Binder mutations at the surface of elongation factor 1-beta

The target was elongation factor 1-beta from Korarchaeum cryptofilum: MIAMARILAIYRVLLDGSISSDEAIQRIRKELEDKGFKLEGYDENPIGFGIVALNLKITAPEEDGITDAISSVLEELEGVSSVELDMVSRVG

The starting design was an 88-residue minibinder: SPYLNLPASEDNRKELYELADEVRELTDQLAALAGDNPLLQLVVEVPRNQYKKALRKIPNVTVEQFESKKTQHQRIIENLKKIRAKAQ

The two are predicted to dock like this:
Amino acid sequence: MIAMARILAIYRVLLDGSISSDEAIQRIRKELEDKGFKLEGYDENPIGFGIVALNLKITAPEEDGITDAISSVLEELEGVSSVELDMVSRVG
Amino acid sequence: SPYLNLPASEDNRKELYELADEVRELTDQLAALAGDNPLLQLVVEVPRNQYKKALRKIPNVTVEQFESKKTQHQRIIENLKKIRAKAQ
């Protein structure tokens, strides 16, 4: 049986200080799951002054435009200031 | 409810524009204080991005979205005032 290919993408997200990182992660996980994506893990990097950077490890089916689709989900979340794709690779 | 998808009132959109302008003013004040401080320079870029997004999104904000958008701006303003106090 051939497994469907997936990608692993690392995104950097800056939060705007209007929500906590815990609340942001809860929203990110839900919205990603609603689209068939998965948050595999994350790191928080407090920048100071209530500003937090999140590094998100996300897996998704390998499809045309998948990184833009992930970026769109993240960018539309309230409390997200910016989204940057750092890395993408095939998994398996 | 379909009522929640209607556009927010003109008064509510005006309120959001006023809050967005306060974010811009505080951000400009912090930018002037930042000098060569790279942490403050980074901190300034976050509300600048939020302000640009607010201007794009306020025209189409819905009844459902209004209270969360208002709260978002108020929290950002509060945080910017704290940063300003610490930077002075």

At the outset, binder helices 2 and 3 lay against a site rich in loops. Target Ile47, Phe49 and Ile51 formed a hydrophobic patch, Asp16 and Ser18 a polar stretch, and Glu75, Glu76 and Glu78 an acidic one. All structures and binding effects described here were computed, not measured. Each mutant was made from the best design so far, called the reference, and compared with it.

1. N49S and K53R in helix 2, with Q72Y in helix 3, weakened the modelled interaction. Binder Lys53 had hydrogen-bonded to the backbone of target Glu75 and Val80, and Gln72 to target Asp16. The mutant sat differently, with Ser49 bonded to target Glu84, and Arg53 and Tyr72 to the target backbone at Leu85 and Val83, respectively. No single mutation could be blamed.

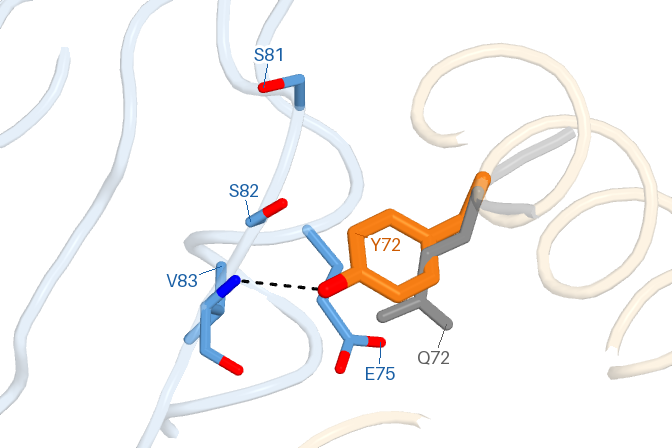
Q72Y near target Glu75, Ser82 and Val83, with the old binder laid onto the new pose (old side chain gray, new orange, target residues blue). These views use one predicted model apiece and draw its polar contacts as dashes; some don't hold up in repeat predictions, and the text doesn't count them.

2. The mutant carrying K57R in helix 2 and H73I in helix 3 was predicted to bind worse. Binder Lys57 had formed a salt bridge with target Glu76, while His73 had no lasting contact. Arginine preserves the charge, but the mutant could not be placed reliably, leaving the cause open.

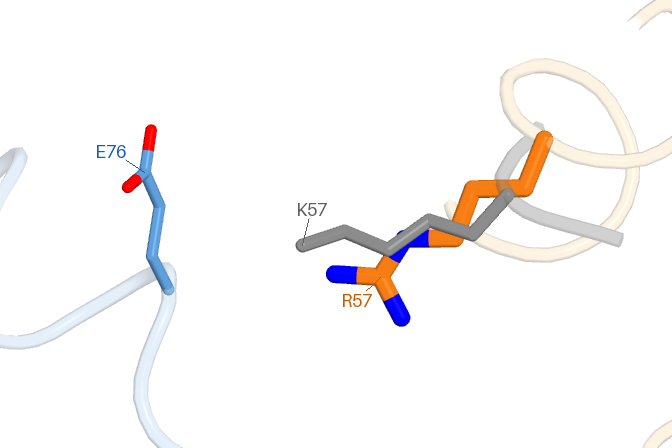
K57R beside target Glu76.

3. I76V, in helix 3, made the modelled interaction far weaker. The isoleucine had rested against target Asp16 and Ser18, and the mutant had no dependable pose. Valine is just one methylene smaller, which suggests that a close fit mattered here, even against polar residues.

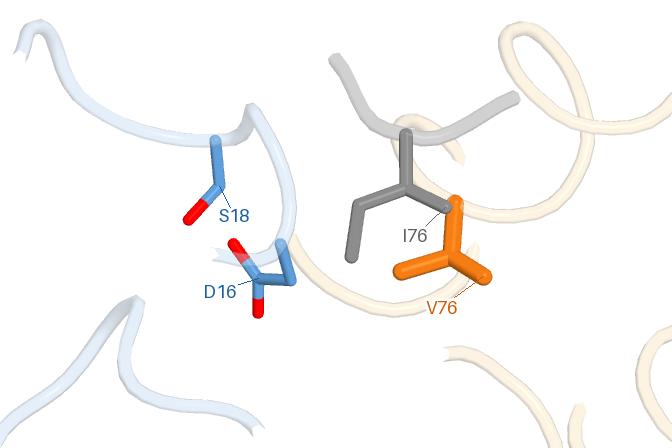
I76V with target Asp16 and Ser18.

4. Combining K57R and I76V with K86Y, near the end of helix 3, gave worse predicted binding. Binder Lys86 had made no steady contact, and the mutant's placement was uncertain. Shortening Ile76 was the likeliest cause, given its effect alone, although this drop was smaller.

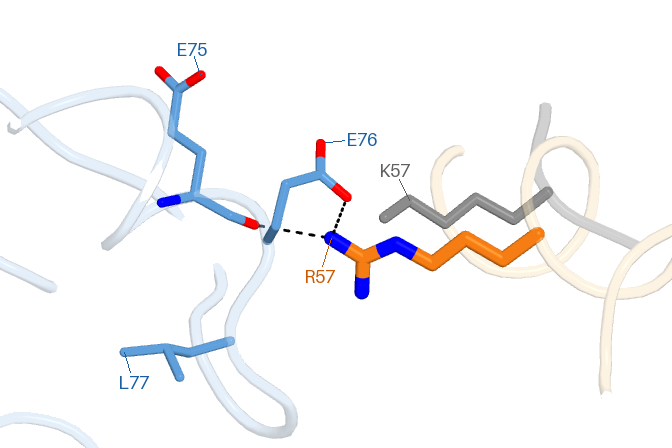
K57R near target Glu75, Glu76 and Leu77.

5. With E64G and I83A, both in helix 3, the modelled interaction became far stronger, and this mutant became the reference. Position 64 had no steady contact before or after, whereas Ala83, like the isoleucine, lay against target Phe49. Binder Asn79 now also packed against that ring, and Lys69 paired with target Glu78, though losses included the bridge from Lys57 to target Glu76. The smaller alanine may have let helix 3 settle better, but neither mutation was tested alone.

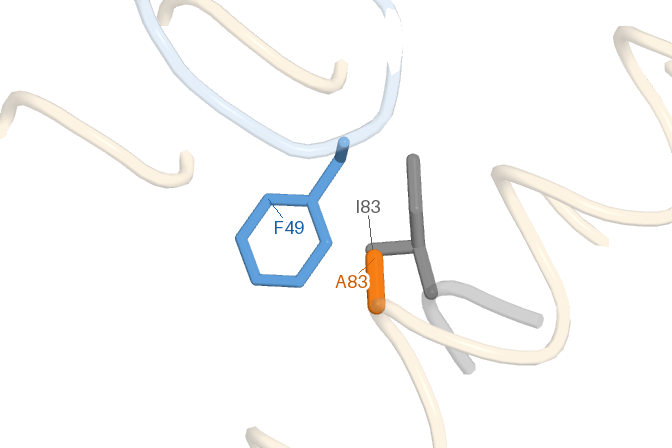
I83A beside target Phe49.

6. The N79Q mutant was predicted to bind far worse. On helix 3, the asparagine had lain against target Phe49, whereas glutamine met target Gly50. Other binder residues picked up Phe49, but Val46 and Asn49 lost contacts with target Ser81, and Lys53 its bond to target Glu75. Since both side chains are amides, the extra length probably displaced the binder.

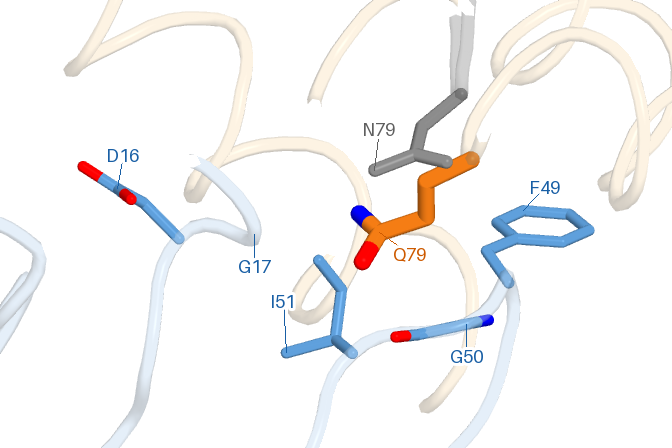
N79Q among target Asp16, Phe49, Gly50 and Ile51.

7. K57N, Q72M and N79I together greatly weakened the modelled interaction. In the reference, Lys57 paired with target Glu78, Gln72 lay against target Ser18 and Ile19, and Asn79 against target Phe49. No trustworthy pose emerged, so the lost charge could not be weighed against the replacement of the amides by hydrophobic groups.

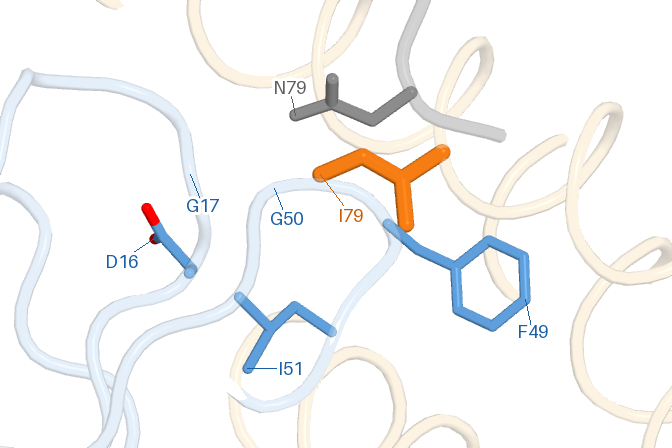
N79I near target Gly17, Phe49 and Gly50.

8. Predicted binding was far worse with Q72N, R75Q and A83I, all in helix 3. These shortened Gln72, removed the arginine that bonded to the backbone of target Ser18, and restored bulk beside target Phe49. Any of them might have hurt, and the new pose was too uncertain to say which.

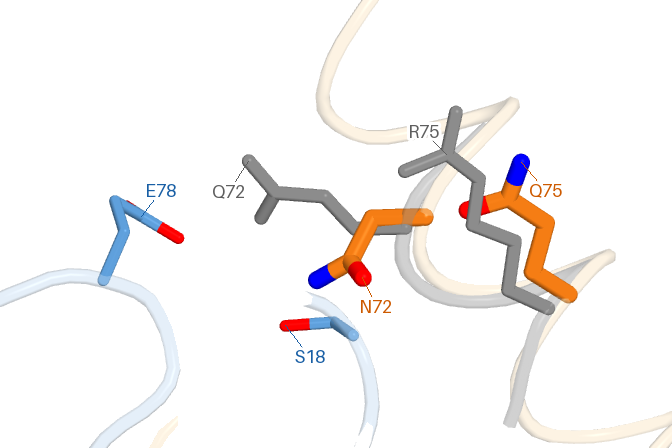
Q72N and R75Q with target Ser18 and Glu78, the old binder laid onto the new pose.

9. N12S, E45K and V63S, in helices 1, 2 and 3 respectively, left the modelled interaction weaker. None of these positions touched the target consistently before or after. Contacts were even gained elsewhere, including a salt bridge from binder Arg56 to target Glu76, so the contacts did not explain the result.

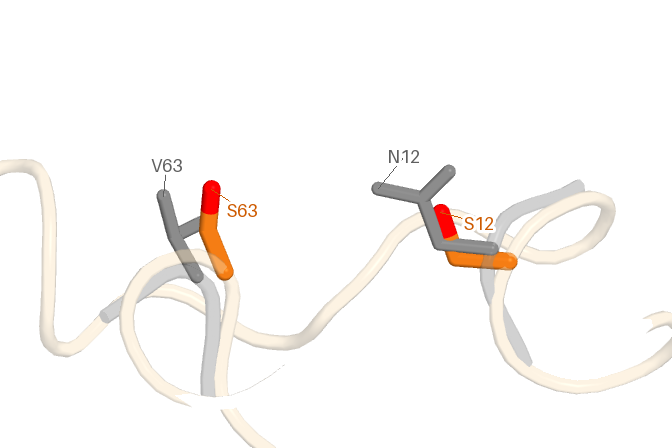
N12S and V63S, with no target residue close enough to draw.

10. K69L, in helix 3, worsened predicted binding. The lysine had formed a salt bridge with target Glu78, and the uncharged leucine found no steady partner. Binder Lys53 gained a hydrogen bond to the backbone of target Leu77, apparently too little to replace the charge pair.

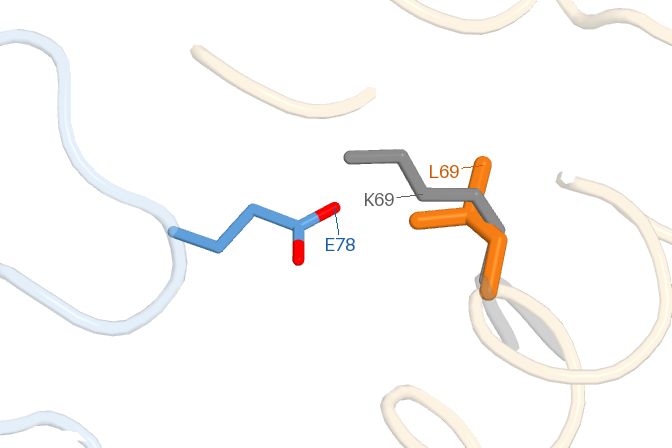
K69L and target Glu78.

11. The modelled interaction grew far weaker with N49L and I76N. Leucine could not reproduce the side-chain hydrogen bond from binder Asn49 to target Ser81, and asparagine put a smaller, polar group where Ile76 had met target Ser18. The pose was unreliable, but the outcome fitted the earlier sensitivity of position 76, without excluding a role for position 49.

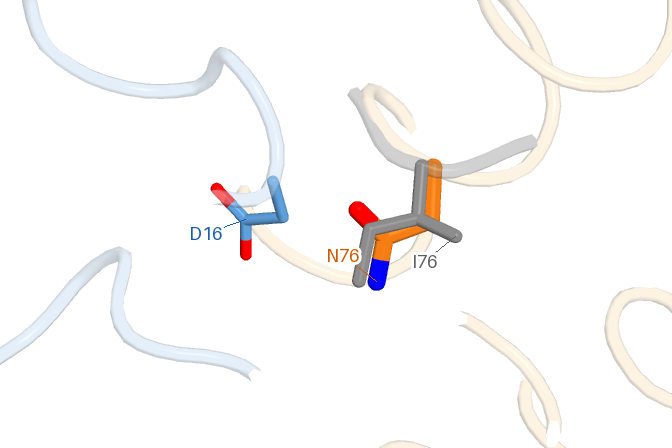
I76N near target Asp16, with the old binder laid onto the new pose.

12. K57R alone left predicted binding about the same, and the reference stood. The lysine's salt bridge to target Glu78 gave way to an arginine bridge and backbone hydrogen bond with target Glu76. Binder Arg56 also paired with Glu76, while Val43 lost target Ile51 and Lys53 its bond to target Glu75. Gains and losses seemed to cancel.

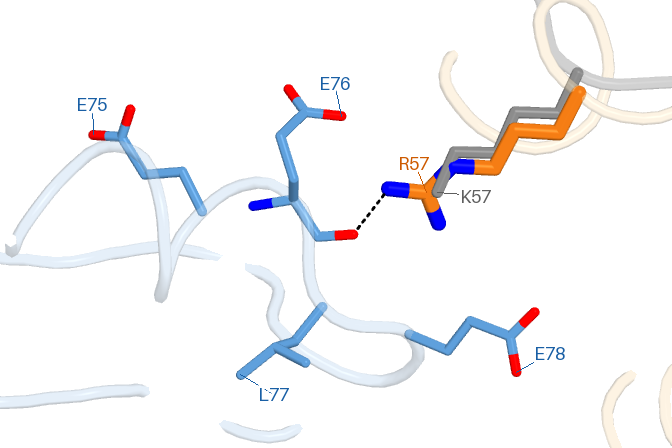
K57R alongside target Glu75, Glu76, Leu77 and Glu78.

13. P47M in helix 2, with K57R and K86Y, made the modelled interaction far stronger, and all three were carried forward. Unlike the proline, Met47 grazed target Asp16, Phe49 and Ile51. Arg57 kept the bridge to target Glu78 and bonded to the backbone of Glu76, Tyr86 replaced lysine against target Phe49, and binder Ile76 regained target Asp16. As K57R alone had been neutral, plausible explanations were aromatic packing by tyrosine or removal of a helix-distorting proline, neither of them isolated.

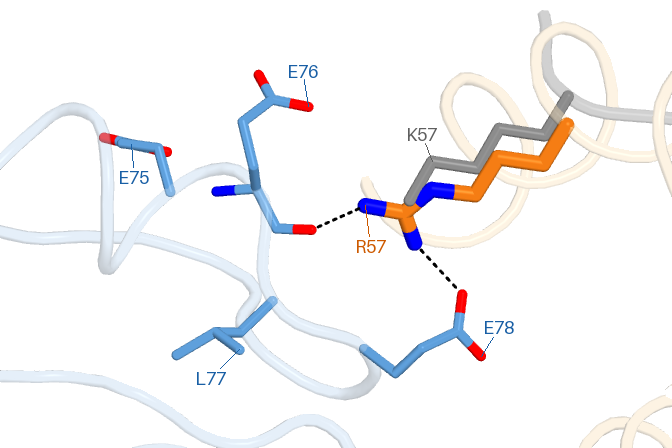
K57R with target residues Glu75 through Glu78.

14. M47N with Q72Y made little difference to predicted binding and was not kept. Asn47 lost the methionine's light contacts. Tyr72 retained the glutamine's packing against target Ser18 and Ile19, added Glu78, and hydrogen-bonded to target Arg27. These gains may have been offset by losses, including the bond from binder Asn79 to the backbone of target Phe49.

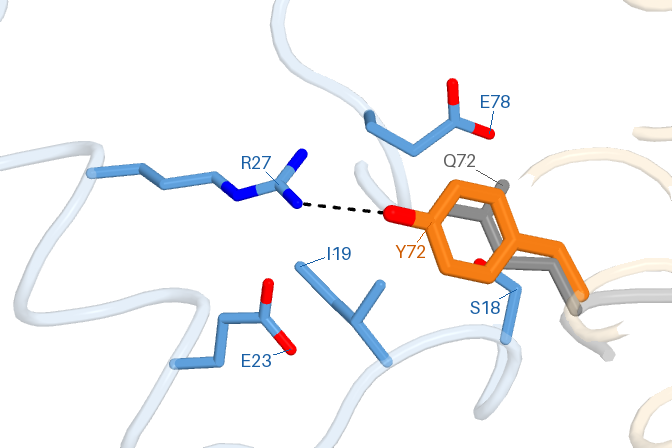
Q72Y among target Ser18, Ile19, Arg27 and Glu78.

15. With Q50F in helix 2, the mutant was predicted to bind slightly better and became the reference. Glutamine had rested on target Asp16, whereas phenylalanine lay against target Ser18. The ring may have covered this loop better, though binder Arg57 lost its salt bridge to target Glu78.

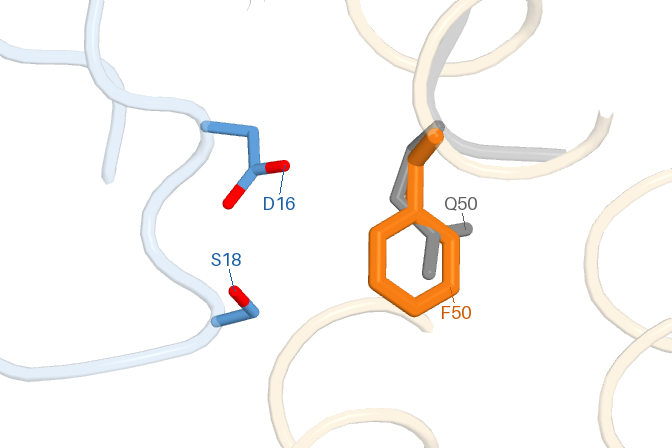
Q50F beside target Asp16 and Ser18.

16. M47L and R75S weakened the modelled interaction. Position 47 only brushed the target with either side chain. Binder Arg75 had hydrogen-bonded to the backbone of target Ser18, but serine scarcely reached Gly17 and Ser18, and binder Lys53 lost its bond to target Glu75. The shorter reach at position 75 was the likelier cause, though it was not tested alone.

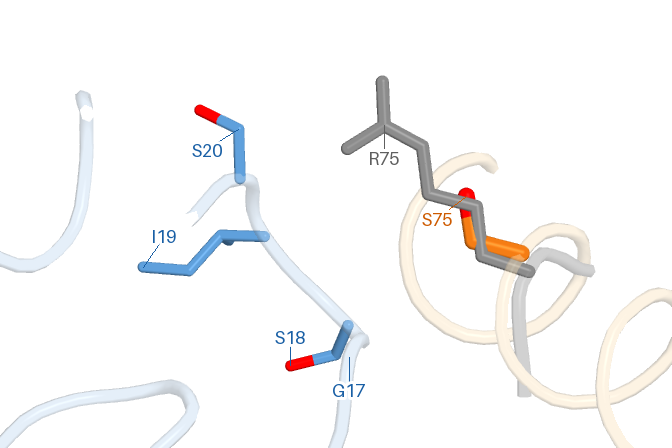
R75S along target Gly17, Ser18, Ile19 and Ser20.

The best design overall was mutant 15, carrying P47M, Q50F, K57R, E64G, I83A and K86Y. It had a confidently modelled interface and was predicted to bind far better than the start. Its sequence was: SPYLNLPASEDNRKELYELADEVRELTDQLAALAGDNPLLQLVVEVMRNFYKKALRRIPNVTVGQFESKKTQHQRIIENLKKARAYAQ

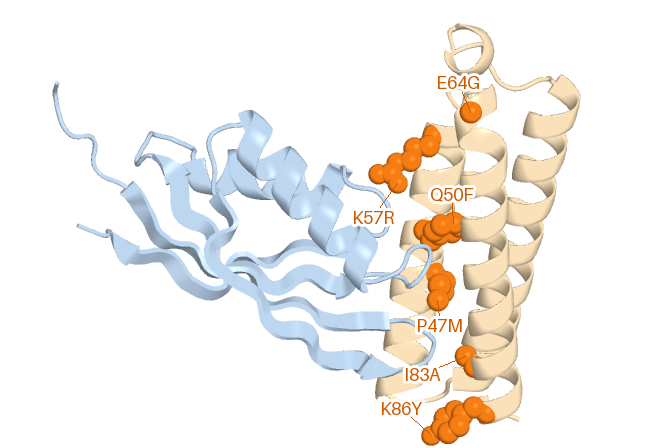
The final complex, with the target pale blue, the binder pale orange and side chains that differ from the start as orange spheres.

The predictions favored a binder that surrounded target Phe49 and Ile51 with hydrophobic Leu39, Val43 and Val46 from helix 2, and Asn79, Lys82, Ala83 and Tyr86 from helix 3. The short amide was strongly preferred over glutamine at 79. Support for a small residue at 83, an aromatic at 86 and replacing Pro47 came only from combined mutations.

Over target Asp16 to Ile19, they favored a full-sized isoleucine at 76, probably a long hydrogen-bond donor at 75 and, slightly, phenylalanine at 50. Position 72 held glutamine, with tyrosine tolerated in one combination. Toward target Glu75 to Ser81, they favored positive and polar binder side chains: Lys69 and Arg56 for salt bridges, Lys53 and Asn49 for hydrogen bonds, and either lysine or arginine at 57. The changes most clearly predicted to weaken binding, and so to avoid, were trimming Ile76, lengthening Asn79 and removing the charge of Lys69.